Student: The target is Cse2/CasB, a type I-E CRISPR-associated protein from Enterobacteriaceae: HTLWKIEAQEWRFTALALVAAVAANVKAIDERQPFAAQLAAVMSKGRFTRLSAVKTPDELLRQLRRAVRLLNGSVNLDSLAEGVFRWCQESDDLLNHHRRQQRPTEFIRIRWALEYYQAGDADNEQNQ

The starting binder is a nanobody: QVQLQESGGGLVQPGGSLRLSCAASGDIFGGTAMGWYRQAPGHQRELVAVKTSFGFEIYTESVKGRFTISRDNARKMVYLQMNSLKPEDTAVYYCNAVSFRLSGARYSEEEYWGQGTQVTVSS

How does it sit?

Tutor: Its CDR2 lies against a helical stretch of the target that includes Ile110, Ala113 and Tyr117. CDR3 covers the target's Leu114 and Gln118, reaches the loop around Arg32, and pairs glutamates with Arg103 and Arg111. The framework adds a salt bridge to the target's Arg99. Numbering is sequential along each chain, with no antibody scheme. Every structure and outcome here is computed, and none is confirmed by experiment.

Student: With that design as the reference, what does V50G+Y107F do?

Tutor: The binder's Val50 rests on the target's Pro104 and Ile110, and its Tyr107 packs against and hydrogen-bonds to Arg111. Predicted affinity is far lower, and the mutant has no reliable pose. Losing either the valine side chain or the tyrosine hydroxyl could be responsible.

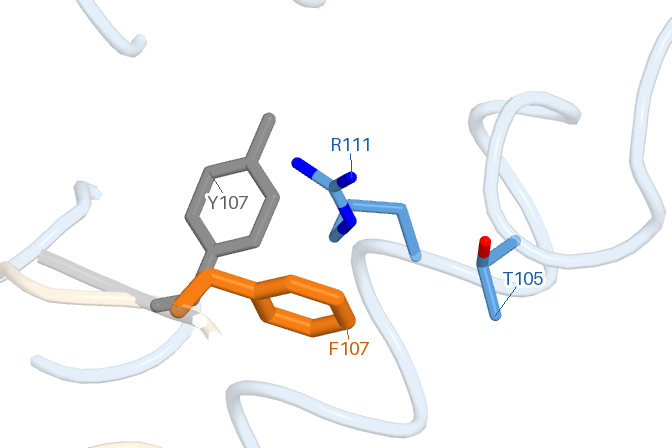
Y107F beside the target's Thr105 and Arg111, with the old side chain gray, the new one orange and target residues blue. Here and below, any dashes link polar atoms that lie close in one sampled model; only those that persist from model to model count as bonds in the text.

Student: What about F54K+V98F?

Tutor: The binder's Phe54 lies on the target's Ala113 and Tyr117, and its Val98 on Pro104. This pair gives much lower predicted affinity and no trustworthy placement. Lysine may suit that nonpolar surface poorly, or phenylalanine may crowd the proline.

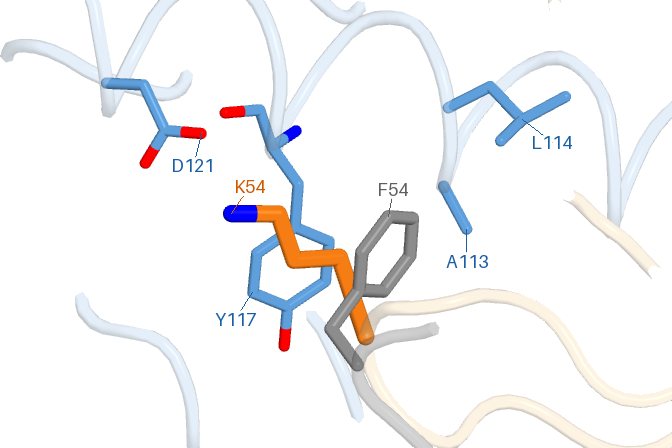
F54K, laid onto the reference pose, near the target's Ala113, Leu114, Tyr117 and Asp121.

Student: And S53R+I58F?

Tutor: In CDR2, Ser53 has no lasting contact, while Ile58 touches the target's Ile110. Predicted affinity is higher, so this becomes the reference. The new Arg53 forms a salt bridge with the target's Asp121, which Phe54 now touches too, and Phe58 spans Arg109 and Ile110. Charge pairing and the broader ring plausibly outweigh some packing lost elsewhere, though their shares are unknown.

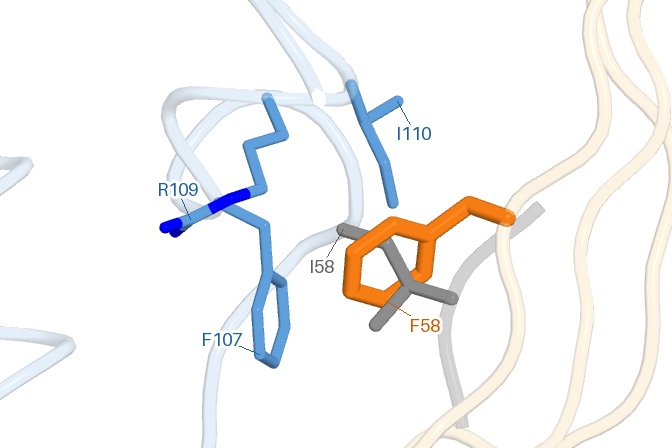
I58F with the target's Phe107, Arg109 and Ile110.

Student: How does L102T+A105D fare?

Tutor: In CDR3, Leu102 sits against the target's Pro34 and Gln118. Ala105 touches Gln33 and makes a backbone hydrogen bond with Arg32. The mutant is far lower in predicted affinity, with no dependable pose. Threonine may be too short to replace leucine, and aspartate may be uncomfortable near the target's Glu31.

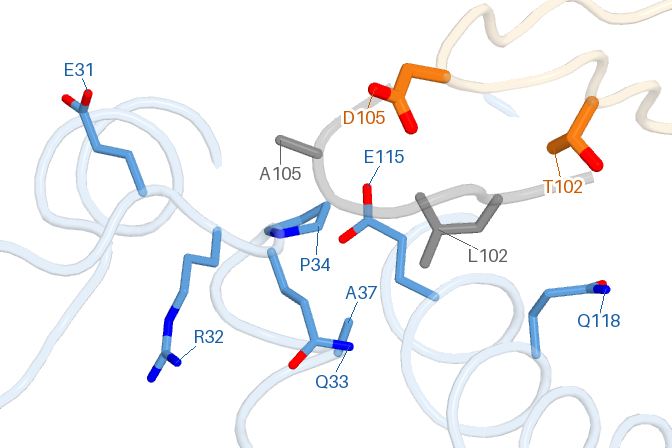
L102T+A105D, laid onto the reference pose, near the target's Glu31, Arg32, Gln33, Pro34 and Gln118.

Student: What happens with F56E+Y107W?

Tutor: The binder's Phe56 covers the target's Ser52, Ala113 and Tyr117, and its Tyr107 leans on Arg111. Predicted affinity is essentially unchanged, and the reference stays. Glu56 still reaches Ala113 and Tyr117, hydrogen-bonding to the latter, while Trp107 touches Thr105 as well as Arg111. Both may be tolerated, or a gain may cancel a loss.

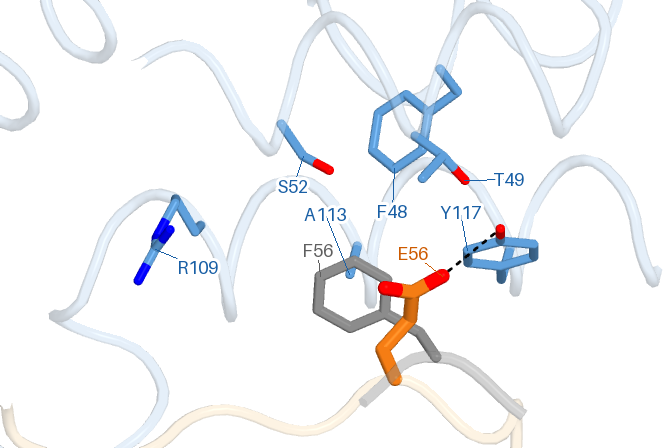
F56E among the target's Ser52, Arg109, Ala113 and Tyr117.

Student: Where does V98P+G104R land?

Tutor: The binder's Val98 contacts the target's Pro104, and its Gly104 grazes the loop from Arg32 to Pro34. Here predicted affinity is much lower, and the pose is uncertain. Proline could distort the base of CDR3, while arginine brings bulk and like charge toward the target's Arg32.

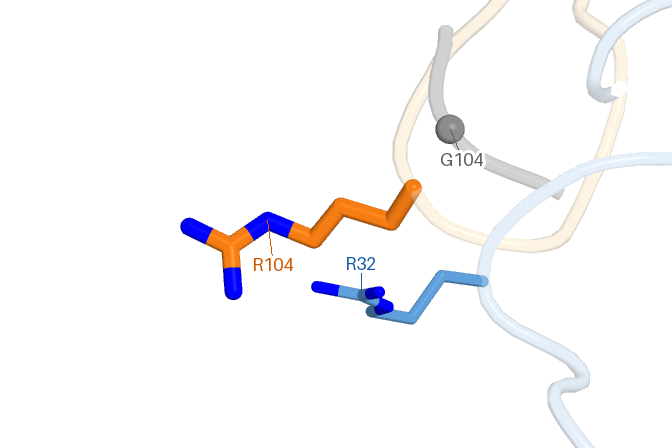
G104R beside the target's Arg32.

Student: What comes of T32N+T52V?

Tutor: Both binder threonines just brush the target's Leu114, and Thr32 also skims Gln118. The pair has higher predicted affinity and is carried forward as the reference. Val52 settles on the target's Ala113 and Leu114, while Asn32 stays marginal. Swapping a hydroxyl for a methyl probably suits that hydrophobic patch, although neither change is tested alone.

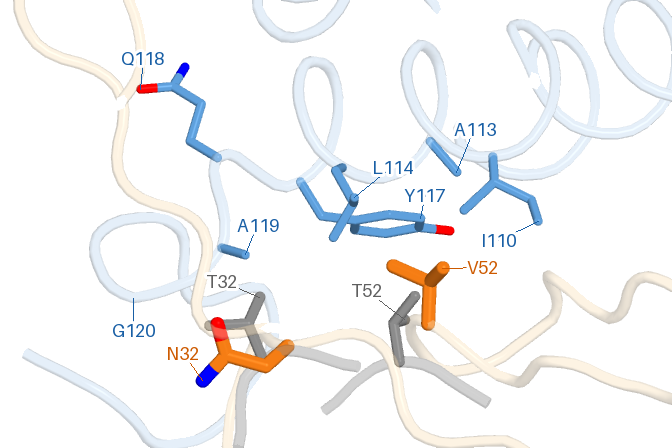
T32N+T52V near the target's Ile110, Ala113, Leu114, Tyr117 and Gln118.

Student: How about F56V+E109Y?

Tutor: The binder's Phe56 now spans the target's Ser52, Ile110, Ala113 and Tyr117. Its Glu109 has a salt bridge to Arg103 and a hydrogen bond to Thr105. Predicted affinity ends up far lower. Val56 touches only the target's Thr49 and Ser52, and Tyr109 keeps its neighbors but loses both polar bonds. Either could matter: valine seems to lack the reach that phenylalanine and glutamate have at 56.

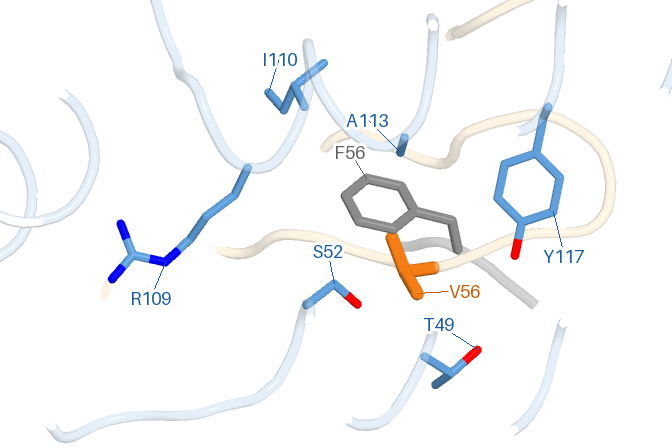
F56V with the target's Thr49, Ser52, Ile110, Ala113 and Tyr117.

Student: And V98L+S103R?

Tutor: The binder's Val98 sits on the target's Pro104, and its Ser103 has no consistent partner. Predicted affinity comes out higher, making this the reference. Leu98 stays on the proline, and the binder's new arginine finds no stable contact. Elsewhere, the binder's Glu111 gains a salt bridge to the target's Arg103, while Tyr37 leaves Pro104. Leucine may fill the space better, but the contacts don't settle the cause.

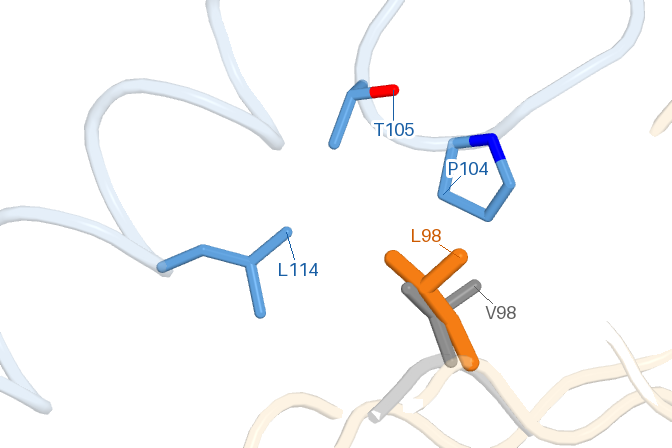
V98L near the target's Pro104, Thr105 and Leu114.

Student: What does F54Y+L102P do?

Tutor: The binder's Phe54 rests against the target's Asp121. Its Leu102 packs among Pro34, Glu115, Gln118 and Ala119, with a backbone hydrogen bond to Gln118. The result is far lower predicted affinity. Tyr54 moves to the target's Lys45 and Tyr117, and Pro102 keeps only packing on Gln118. Proline has neither leucine's reach nor a backbone NH, a likely cost, though the tyrosine may contribute.

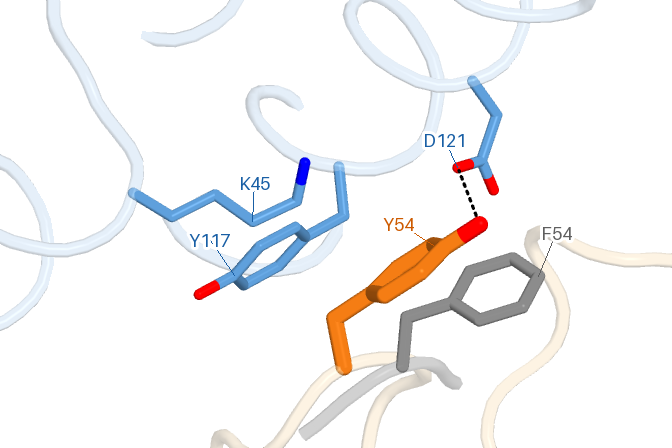
F54Y with the target's Lys45, Tyr117 and Asp121.

Student: What about A33I+A105F?

Tutor: The binder's Ala33 is at the fringe of the target's Leu114, and its Ala105 lies on Gln33. With these changes predicted affinity is much lower, and no convincing pose emerges. One or both sites may lack room for a larger side chain.

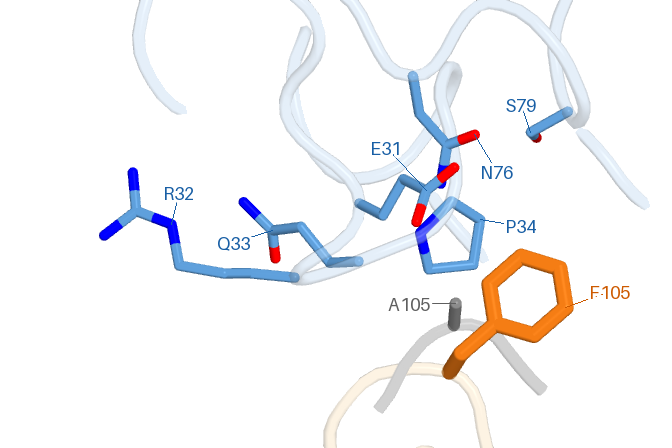
A105F near the target's Glu31, Arg32, Gln33, Pro34 and Asn76.

Student: How does R101Q+E111K compare?

Tutor: The binder's Arg101 hardly meets the target's Gln118, while its Glu111 forms a salt bridge with the target's Arg103. Predicted affinity is far lower. Gln101 remains peripheral, but Lys111 puts a positive charge beside that arginine. Turning attraction into repulsion is the likelier explanation.

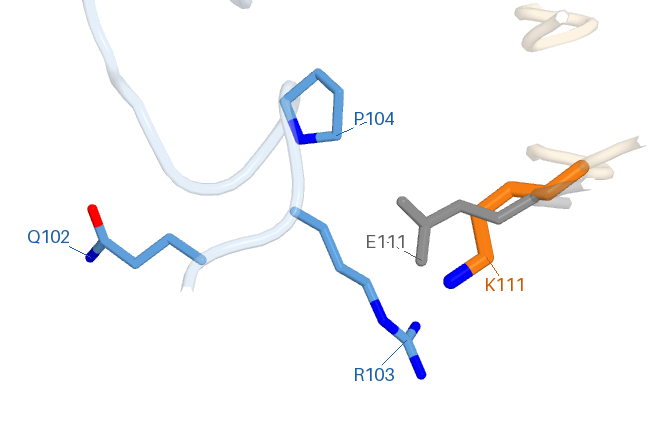
E111K beside the target's Gln102, Arg103 and Pro104.

Student: And F58T+G104P?

Tutor: The binder's Phe58 covers the target's Phe107, Arg109 and Ile110, and its Gly104 skirts the Arg32 loop. This mutant has much lower predicted affinity. Thr58 reaches only Ile110, Pro104 of the binder makes little contact, and Ala105 loses the target's Gln33. Lost aromatic coverage and a stiffened CDR3 are both plausible causes.

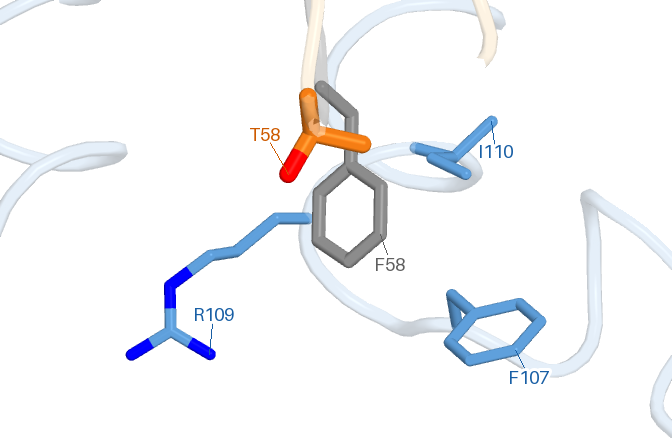
F58T with the target's Phe107, Arg109 and Ile110.

Student: What happens with G31R+G104T?

Tutor: Both binder glycines make only glancing contact, Gly31 with the target's Leu114 and Gln118, and Gly104 with the Arg32 loop. Predicted affinity is lower. Arg31 finds no regular partner. Thr104 does pack on the target's Arg32, but the binder's Ala105 loses Gln33 and its Glu46 loses the salt bridge to Arg99. CDR3 may need glycine's flexibility here, which would fit the arginine and proline mutants too.

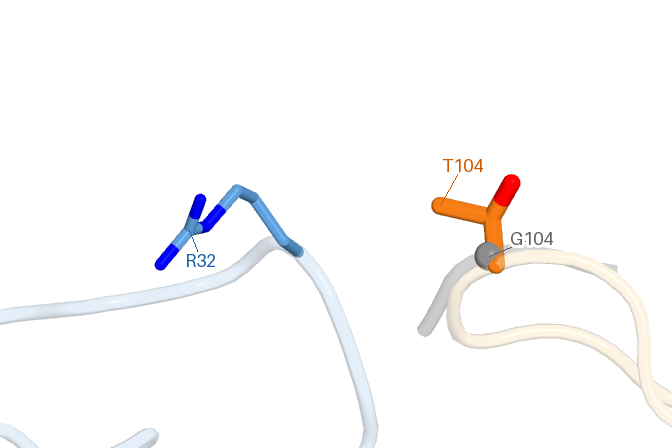
G104T beside the target's Arg32.

Student: How does F54Y+F100H turn out?

Tutor: The binder's Phe54 touches the target's Asp121. Its Phe100 lies across Thr105, Leu114 and Glu115, with a backbone hydrogen bond to Gln118. Predicted affinity is far lower. Tyr54 adds a hydrogen bond to Asp121 and His100 adds one to Gln118, but histidine gives up Thr105 and Glu115. That packing may be worth more than the new bonds, although tyrosine at 54 is again a suspect.

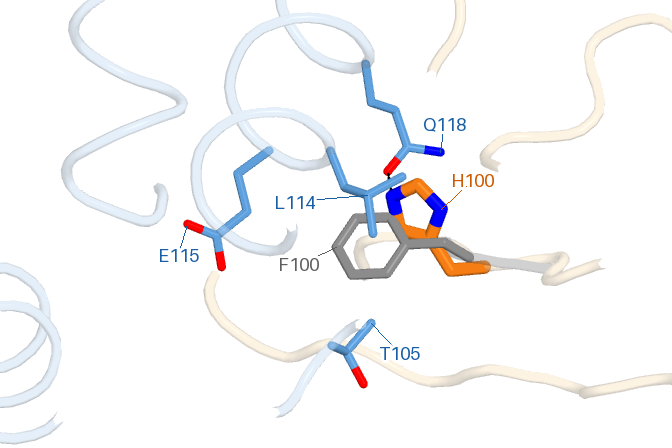
F100H with the target's Thr105, Leu114, Glu115 and Gln118.

Student: And L98F+F100N?

Tutor: The binder's Leu98 rests on the target's Pro104, and its Phe100 on Thr105, Leu114 and Glu115. For this pair, predicted affinity is much lower. Phe98 spreads onto the target's Arg103 and Thr105, but Asn100 retains only the backbone bond to Gln118. As with histidine, lost packing at 100 is a likely cause, and the ring at 98 may also be too large.

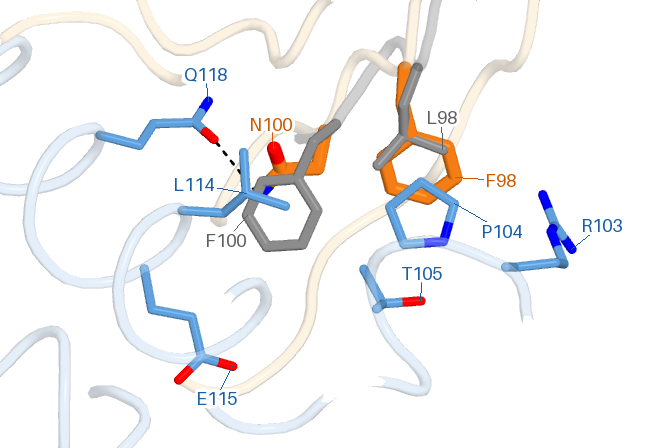
L98F+F100N near the target's Arg103, Pro104, Thr105, Leu114, Glu115 and Gln118.

Student: Which design is best overall?

Tutor: The one carrying T32N+T52V+S53R+I58F+V98L+S103R, with a confidently modelled interface and far higher predicted affinity than the start: QVQLQESGGGLVQPGGSLRLSCAASGDIFGGNAMGWYRQAPGHQRELVAVKVRFGFEFYTESVKGRFTISRDNARKMVYLQMNSLKPEDTAVYYCNALSFRLRGARYSEEEYWGQGTQVTVSS

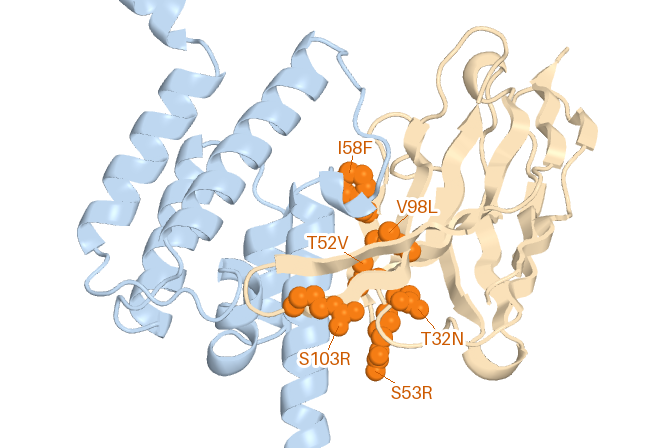
The final complex, with the target pale blue, the binder pale orange and side chains that differ from the start as orange spheres.

Student: So what does this target want from a binder?

Tutor: The changes all come in pairs, so single-position preferences are inferences. The predictions favor hydrophobic cover from the target's Phe107 to Tyr117, using the binder's Val50, Val52 and Phe58, plus a side chain at 56 long enough to reach Ala113 and Tyr117. In CDR3, they favor leucine at 98 against the target's Pro104, Phe100 over Leu114, Leu102 beside Gln118, and tyrosine or perhaps tryptophan at 107 against Arg111.

Around that core they favor complementary charges: the binder's Arg53, with Phe54 beside it, at the target's Asp121, and its Glu46, Glu109 and Glu111 facing the target's Arg99 and Arg103. They disfavor positive charge at binder position 111, polar replacements for Phe100, shrinking Phe58 or Leu102, phenylalanine or proline at 98, and anything bulkier than Gly104 and Ala105 where CDR3 meets the target's loop.